Changing a minibinder one residue at a time against a Perkinsus UBX domain-containing protein

The target is a UBX domain-containing protein from Perkinsus, and the sequence used here may cover only one domain of it. The site lies along a helix of mixed charged and nonpolar residues, together with a neighbouring helical stretch and the acidic loop that follows it.

Target sequence: MSEAERLERETQWLRAMVDRETREVQDQEYLESLKADREREAQKQKREEEISDAAAKYVILKSSMKRKRESLPPEPEKGTPGRVEVAARLFNGKRVQRAFLDSEPVSDLYDWMDSELFNDHDRAAAATADDGVQDFTEADLNYRLVSRMPRRVFEREDKSMKDAGIENQIVLAAERIR

Starting binder: SVRLSPETKERLMKRLRKILRRDYRGLRQMLKAAKARGDKAGQAIVRMMIRMLLDGAEKIAEEIQAA

The two are predicted to dock like this:
């Protein structure tokens, strides 16, 4: 075998190897692109599902808050025996106020506060949202009502406001549970 | 009077949530398509359909909870 014939075969073999390597890189880049496209589409679909699920939860929550407010007994008039005037601060510092009978359960106080927290959020967001769907969730109802000086925590429970020590006038704040 | 058990109410609410999620997603896609083609009349119609869907779902949820 001549030296010239050996060099020609080695050159052809090197060209074939380079061509194979080039094709392998191109194939790998194509597969990486397909994988990236599938991942992007999956993430887009997941985000759309989350948006739609949040909207469904919000509408159901809104219905529940309306029912809580409508189920409250009417406010007692001034001078009614056992009347309690409750002032409460929302998470943003806004103050809301309502009268109750001290015979009502503490859960009525929480039903009122749940509806006030929701309504305040819903009003603020209606000014900015296209379809009125907001990010208020059931997690925003995870709070306790507390008084100051001395600090007292009132639990969600069926015992009456009187039995919980709520009488005449009280000032409360909503505090998120961590 | 109590006609529906709490378990039945929860099952119906879960089904309502699934239907609402599906239909709201469909209407969002229609609104996006109308925006992309510049169809302002179509956008107004789809926004009305979204409001009707959400209002109807709220009423159904109230009825389930009251039953």
């Amino acid at each position: 075998m001549s030296e010239a014939e050996r060099l020609e075969r080695e050159t052809q073999w090197l060209r074939a190897m380079v061509d194979r390597e080039t094709r392998e890189v191109q194939d790998q880049e194509y597969l990486e692109s397909l994988k990236a496209d599938r991942e992007r589409e999956a993430q887009k679909q997941k985000r759309e599902e989350e948006i739609s699920d949040a909207a469904a939860k919000y509408v159901i929550l809104k219905s529940s808050m309306k029912r809580k407010r409508e189920s409250l007994p009417p406010e007692p008039e001034k001078g009614t025996p056992g009347r309690v005037e409750v002032a409460a601060r929302l998470f943003n510092g806004k103050r809301v106020q309502r009268a109750f009978l001290d015979s009502e359960p503490v859960s009525d106080l929480y039903d009122w506060m749940d509806s006030e927290l929701f309504n305040d959020h819903d009003r603020a967001a209606a000014a900015t949202a296209d379809d009125g769907v907001q990010d208020f969730t059931e997690a925003d109802l995870n709070y306790r009502l507390v008084s100051r000086m001395p600090r007292r925590v009132f639990e969600r429970e069926d015992k009456s406001m009187k039995d919980a020590g709520i009488e005449n006038q009280i000032v409360l704040a909503a505090e998120r549970i961590r | 009077s109590v006609r529906l058990s709490p378990e039945t109410k929860e099952r119906l609410m879960k089904r309502l949530r699934k239907i609402l999620r599906r239909d709201y997603r469909g209407l969002r896609q229609m609104l996006k398509a109308a925006k992309a083609r510049g169809d302002k009349a179509g956008q107004a119609i789809v926004r009305m359909m979204i409001r009707m869907l959400l209002d109807g779902a709220e009423k159904i949820a109230e009825e389930i909870q009251a039953a």

All the structures and binding effects described here are computed predictions, and nothing was measured. The binder was a 67-residue design with two helices, and at the start the modelling could not place it reliably on the target. Each mutant was made from the current lead, meaning the best design up to that point, and compared with it.

1. R28G removed the side chain of an arginine in binder helix 1, which had no dependable contacts to read. The mutant ranked worse and was dropped. Its placement was also uncertain, so contacts could not explain the result, although glycine does tend to destabilize helices.

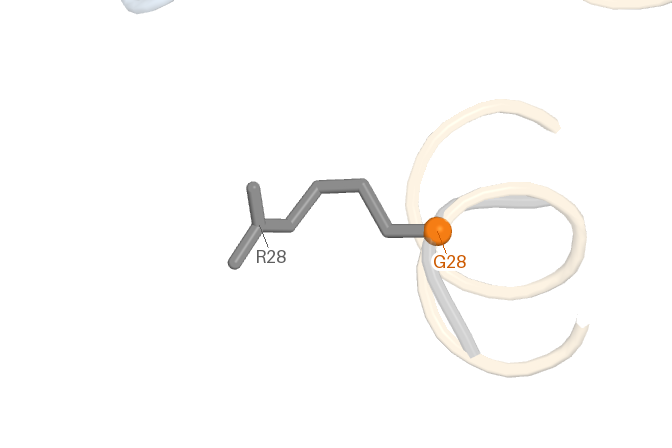
R28G with the old binder laid onto the new pose and no target residue near enough to draw; close-ups show the old side chain in gray, the new one in orange and target residues in blue. These views use one predicted model apiece and draw its polar contacts as dashes; the text counts only contacts that most of the models share.

2. R28K replaced the same arginine, whose partners were still unknown, with a different positively charged residue. This ranked worse too, and the binder again lacked a settled position. Keeping the charge was apparently not enough, but there was no trustworthy interface to show why.

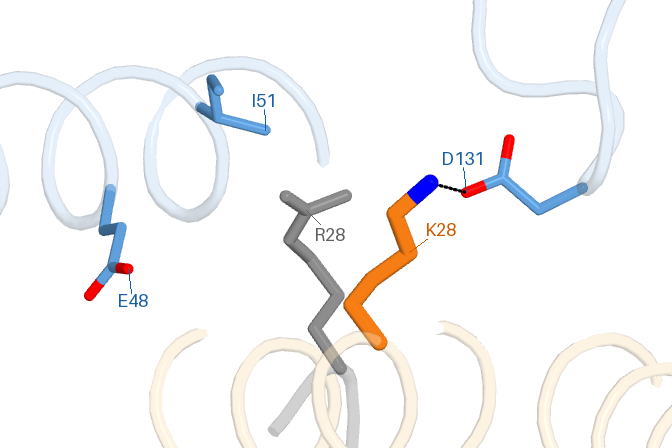
R28K shown with target E48, I51 and D131.

3. L20M exchanged a helix 1 leucine, with no established target contacts, for the more flexible methionine. The ranking stayed about the same, and leucine was retained. The binding mode remained unresolved, so the most one could infer was that these similarly sized nonpolar residues were interchangeable at that stage.

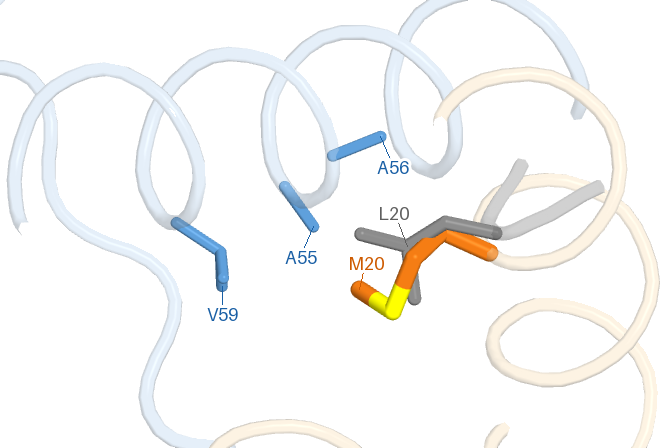
L20M beside target A55, A56 and V59.

4. Q65V put a short, branched side chain near the end of binder helix 2, in place of a glutamine with no known partners. It ranked worse, leaving the starting design as the current lead. The complex was still too uncertain to interpret. Valine's weak helix preference or the loss of a polar tip may have contributed.

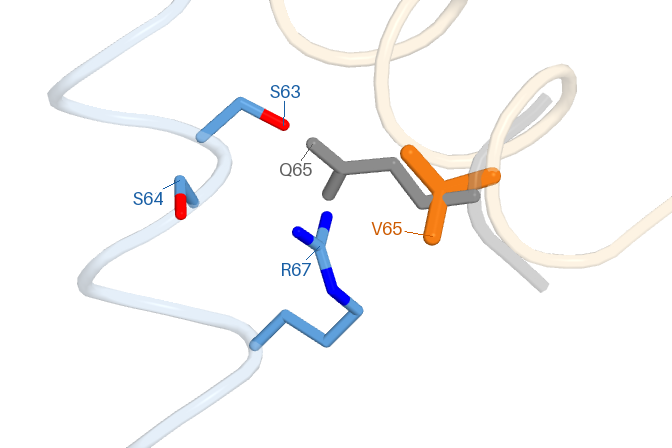
Q65V with target S63, S64 and R67.

5. L54F introduced an aromatic ring into helix 2, where the leucine could not be assigned any contacts. The mutant ranked better and became the current lead. The binder now had a credible position, with F54 resting against target V59. The broader nonpolar side chain probably gave it a foothold on the target helix.

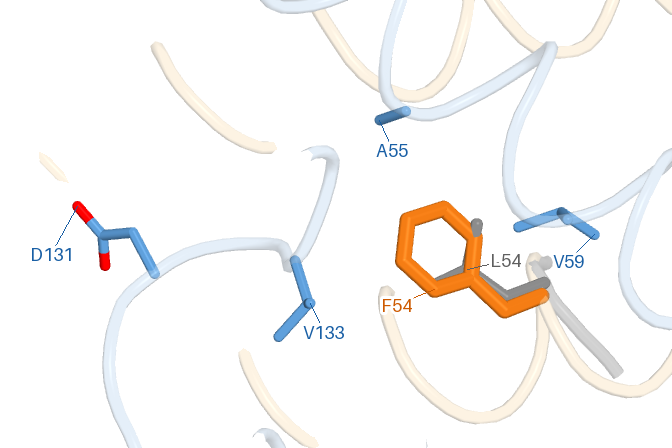
L54F among target A55, V59, D131 and V133.

6. R25P changed a helix 1 arginine that lay against target E49 and formed a salt bridge with it. This mutant ranked far better and was carried forward. The binder shifted on the target, bringing P25 against target E48. Binder L16 gained contact with target A56 and I60, and binder L20 with target A55. Meanwhile, binder R17 left target I60 and K57, ending a close approach between like charges.

Proline often disrupts helices, so this would have been hard to foresee. The benefit likely came from the new arrangement as a whole, which traded a salt bridge for more nonpolar contact and less repulsion.

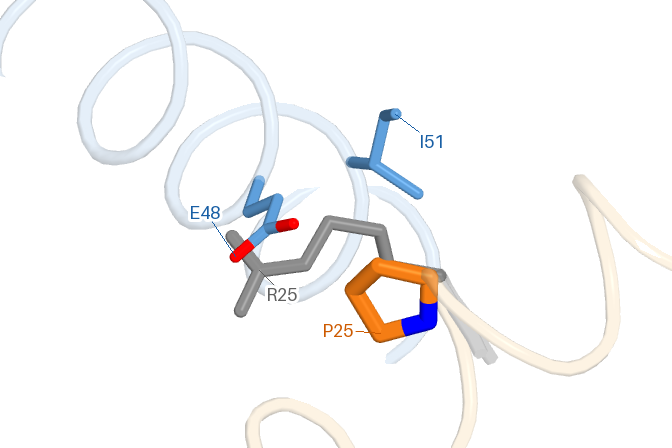
R25P with target E48 and I51, the old binder laid onto the new pose.

7. A57K placed a long, charged side chain in helix 2, where the alanine sat against target V59. The result ranked far worse and was discarded. The binder could no longer be positioned with confidence. A plausible reason was that lysine brought both bulk and charge to a tight spot beside a nonpolar residue.

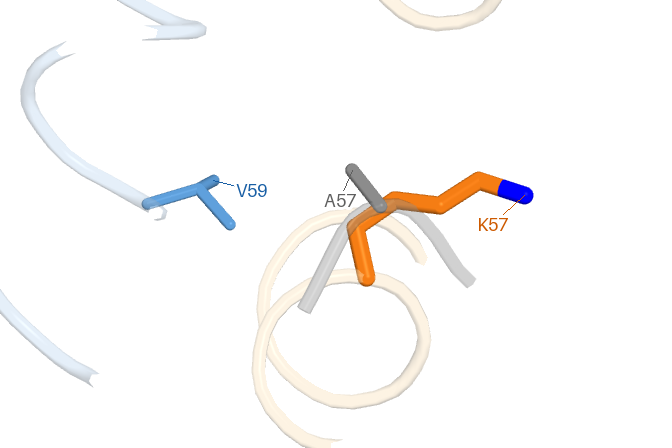
A57K next to target V59.

8. V46A trimmed a helix 2 valine that had no consistent contact with the target. It ranked better and took over as the current lead. The alanine had no regular partner either, but other contacts moved. Binder Y24 met target D131, binder P25 met target I51, and binder K35 hydrogen-bonded to the backbone of target T128. Binder A57 and E58 drew away from target V59.

The effect therefore seemed indirect. Alanine may have stabilized the helix or let the two binder helices settle differently.

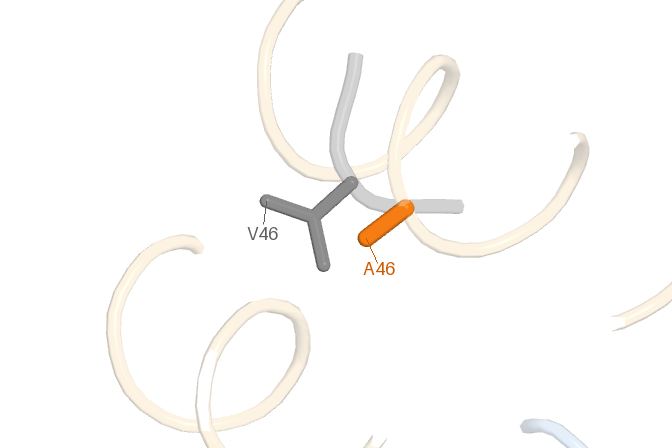
V46A, with no target residue close enough to be drawn.

9. L31I altered the branching of a helix 1 leucine that leaned on target D130. The mutant ranked worse, so leucine stayed. I31 only grazed D130, binder Y24 lost its hydrogen bond and packing with target D131, and binder P25 left target I51. Binder R21 gained a salt bridge to target D53, and binder A57 returned to target V59, but these evidently did not compensate. Branching nearer the backbone may have disturbed the fit against the acidic loop.

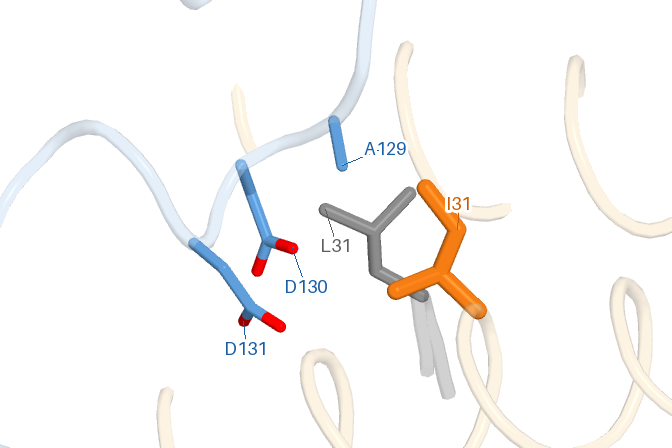
L31I alongside target A129, D130 and D131.

10. A57R substituted arginine for the helix 2 alanine, which by now only brushed target V59. This ranked far worse and was rejected. As with lysine, the model lost any dependable placement. Together, the two mutants suggested that this position could not accommodate a long, positive side chain, however little the alanine itself touched.

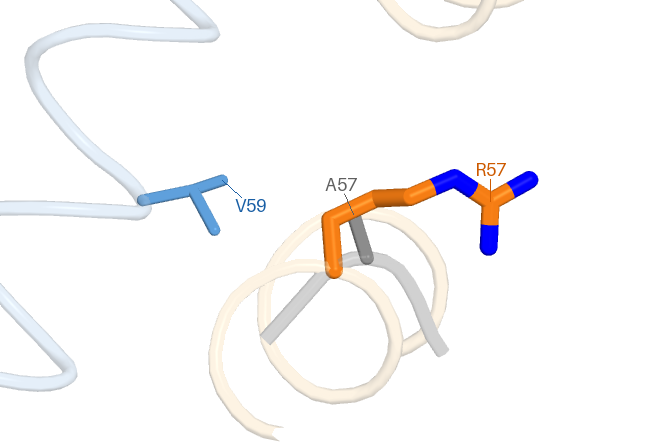
A57R near target V59, with the mutant laid onto the earlier design's pose.

11. Q65S shortened the glutamine near the end of helix 2. In the current lead it hydrogen-bonded to target S63 and the backbone of target I60, lay against target S64, and made a backbone hydrogen bond with target R67. The change ranked worse and was not kept.

Serine preserved the bonds to S63 and R67 but lost I60 and S64. Further away, binder Y24 switched from target D131 to Q134, binder P25 left target I51, and binder E58 regained target V59. Glutamine's reach probably mattered, which would also fit the earlier result with valine.

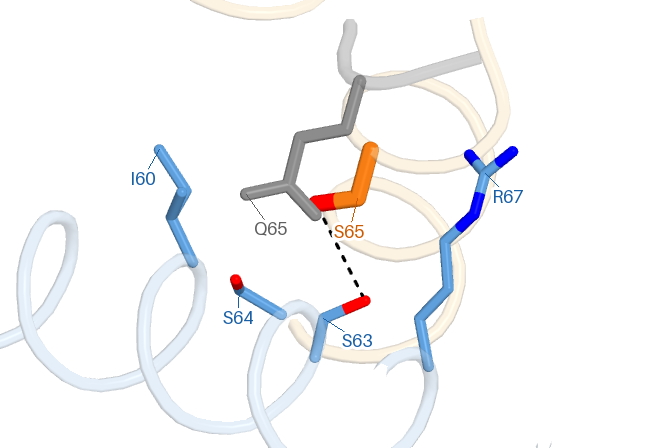
Q65S with target I60, S63, S64 and R67.

12. I50Y put a large aromatic residue in helix 2, where isoleucine was in contact with target D131. It ranked far worse, and the current lead stood. No reliable complex remained to inspect. The ring may have been too bulky for the space beside the target loop, or may have upset the binder's own packing.

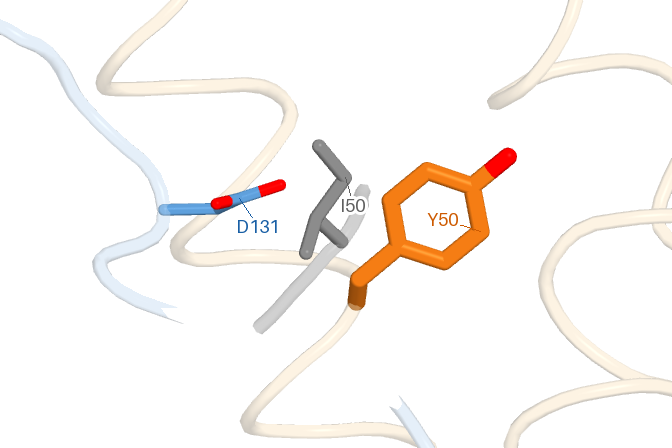
I50Y by target D131, with the mutant laid onto the earlier design's pose.

13. R47Y replaced a helix 2 arginine that lay across target A126 and A129 and hydrogen-bonded to the backbone of target D130. The mutant ranked better and became the current lead. Tyrosine kept both alanine contacts and rested against D130 without that hydrogen bond, while binder L31 lost touch with D130. A flat, rigid ring likely covered these small side chains better than a flexible arginine did, even with acidic residues nearby.

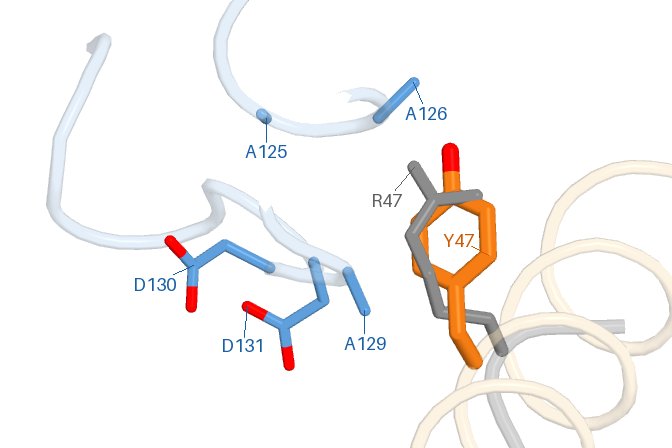
R47Y with target A125, A126, A129, D130 and D131.

14. L16V shortened a helix 1 leucine that touched target A56 and I60. There was essentially no change in ranking, and leucine was retained. Valine kept both partners and added target V59. Binder L12 reached target I60, and binder M13 reached target D53 and A56. However, binder I50 lost target D131, and binder A61 lost target V59 and I60. The gains along helix 1 seemed to be offset by the losses along helix 2.

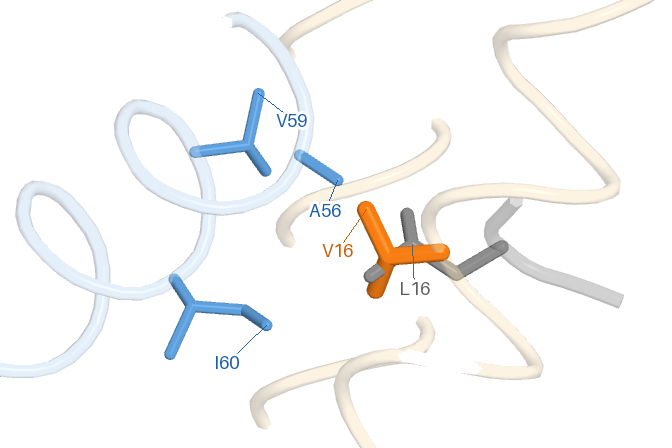
L16V facing target A56, V59 and I60.

15. F54Y added a hydroxyl to the helix 2 phenylalanine, which was nestled among target A55, Y58, V59 and V133. This ranked worse, so phenylalanine stayed. Tyrosine held on to Y58 and V59 but lost A55 and V133. Binder R21 also lost its packing and salt bridge with target E48, while binder E58 exchanged packing on target K62 for a salt bridge to it. The hydroxyl probably suited this largely nonpolar patch poorly and displaced the ring.

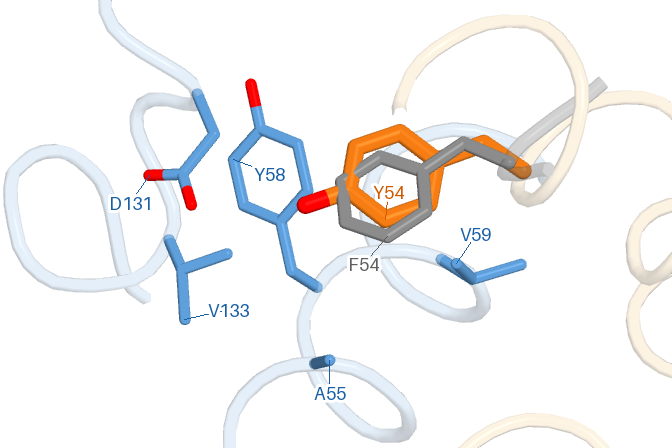
F54Y among target A55, Y58, V59, D131 and V133.

16. R17E reversed the charge of a helix 1 arginine that made only glancing contact with target D53. The mutant ranked far worse and was set aside. Glutamate found no lasting partner, binder M13 lost target I60, and binder L16 lost target A56 and I60. New contacts from binder L20 to target S52, and from binder Q43 to target T128 and A129, did not make up for this. Repulsion from D53 and the nearby target glutamates may have pushed this part of helix 1 away.

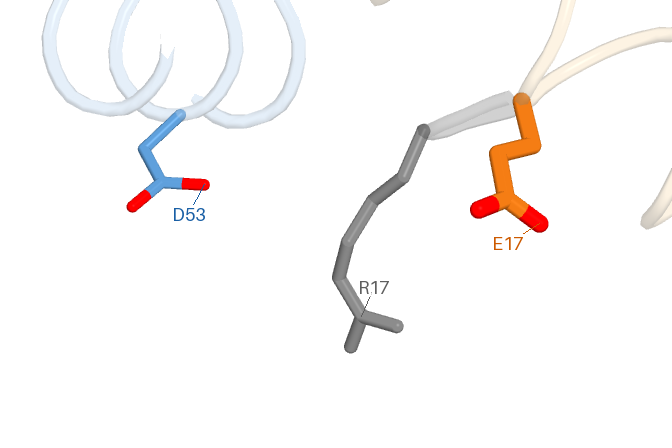
R17E near target D53.

The best design overall was the one from mutant 13, carrying R25P/V46A/R47Y/L54F. It ranked far better than the starting binder, and its interface was predicted with confidence.

Final binder: SVRLSPETKERLMKRLRKILRRDYPGLRQMLKAAKARGDKAGQAIAYMMIRMLFDGAEKIAEEIQAA

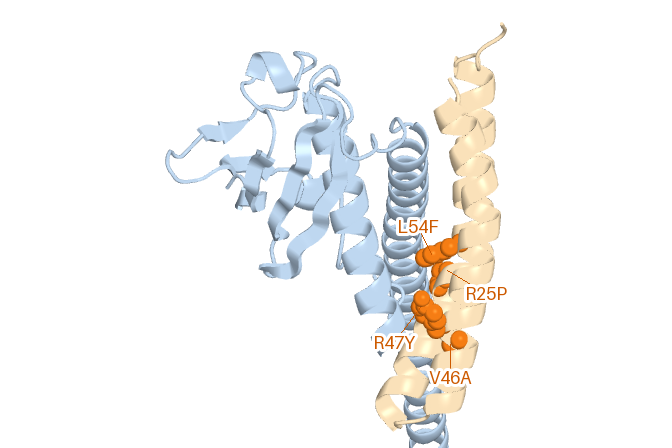
The whole final complex, with the target in pale blue, the binder in pale orange and the side chains that differ from the start as orange spheres.

For this target, the predictions favor nonpolar coverage of target A55, A56, Y58, V59 and I60. At binder position 54 that means phenylalanine, which also reaches target V133 and did better than either leucine or tyrosine. Binder M13, L16, L20 and A61 complete the patch, and position 16 tolerates valine. Proline at binder 25, against target E48, goes with the preferred placement.

Toward the acidic loop, the models favor tyrosine at binder 47 over target A126, A129 and D130, with binder Y24 and I50 against target D131. They also prefer leucine at binder 31 and alanine at 46, although neither touches the target steadily in the final model. Around the edges, glutamine at binder 65 reaches the backbone of target I60 and S64, and binder R28 lies against target I51. Binder R21, K35, R51, D55 and E62 form modelled salt bridges with target E48, D130, D122, K62 and K66 respectively, though none of those binder residues was changed to test its contribution.

The predictions argue most strongly against lysine or arginine at binder 57, tyrosine at 50 and glutamate at 17. They also disfavor shortening binder Q65 and, on evidence from before the binder had a settled position, replacing R28 with glycine or lysine.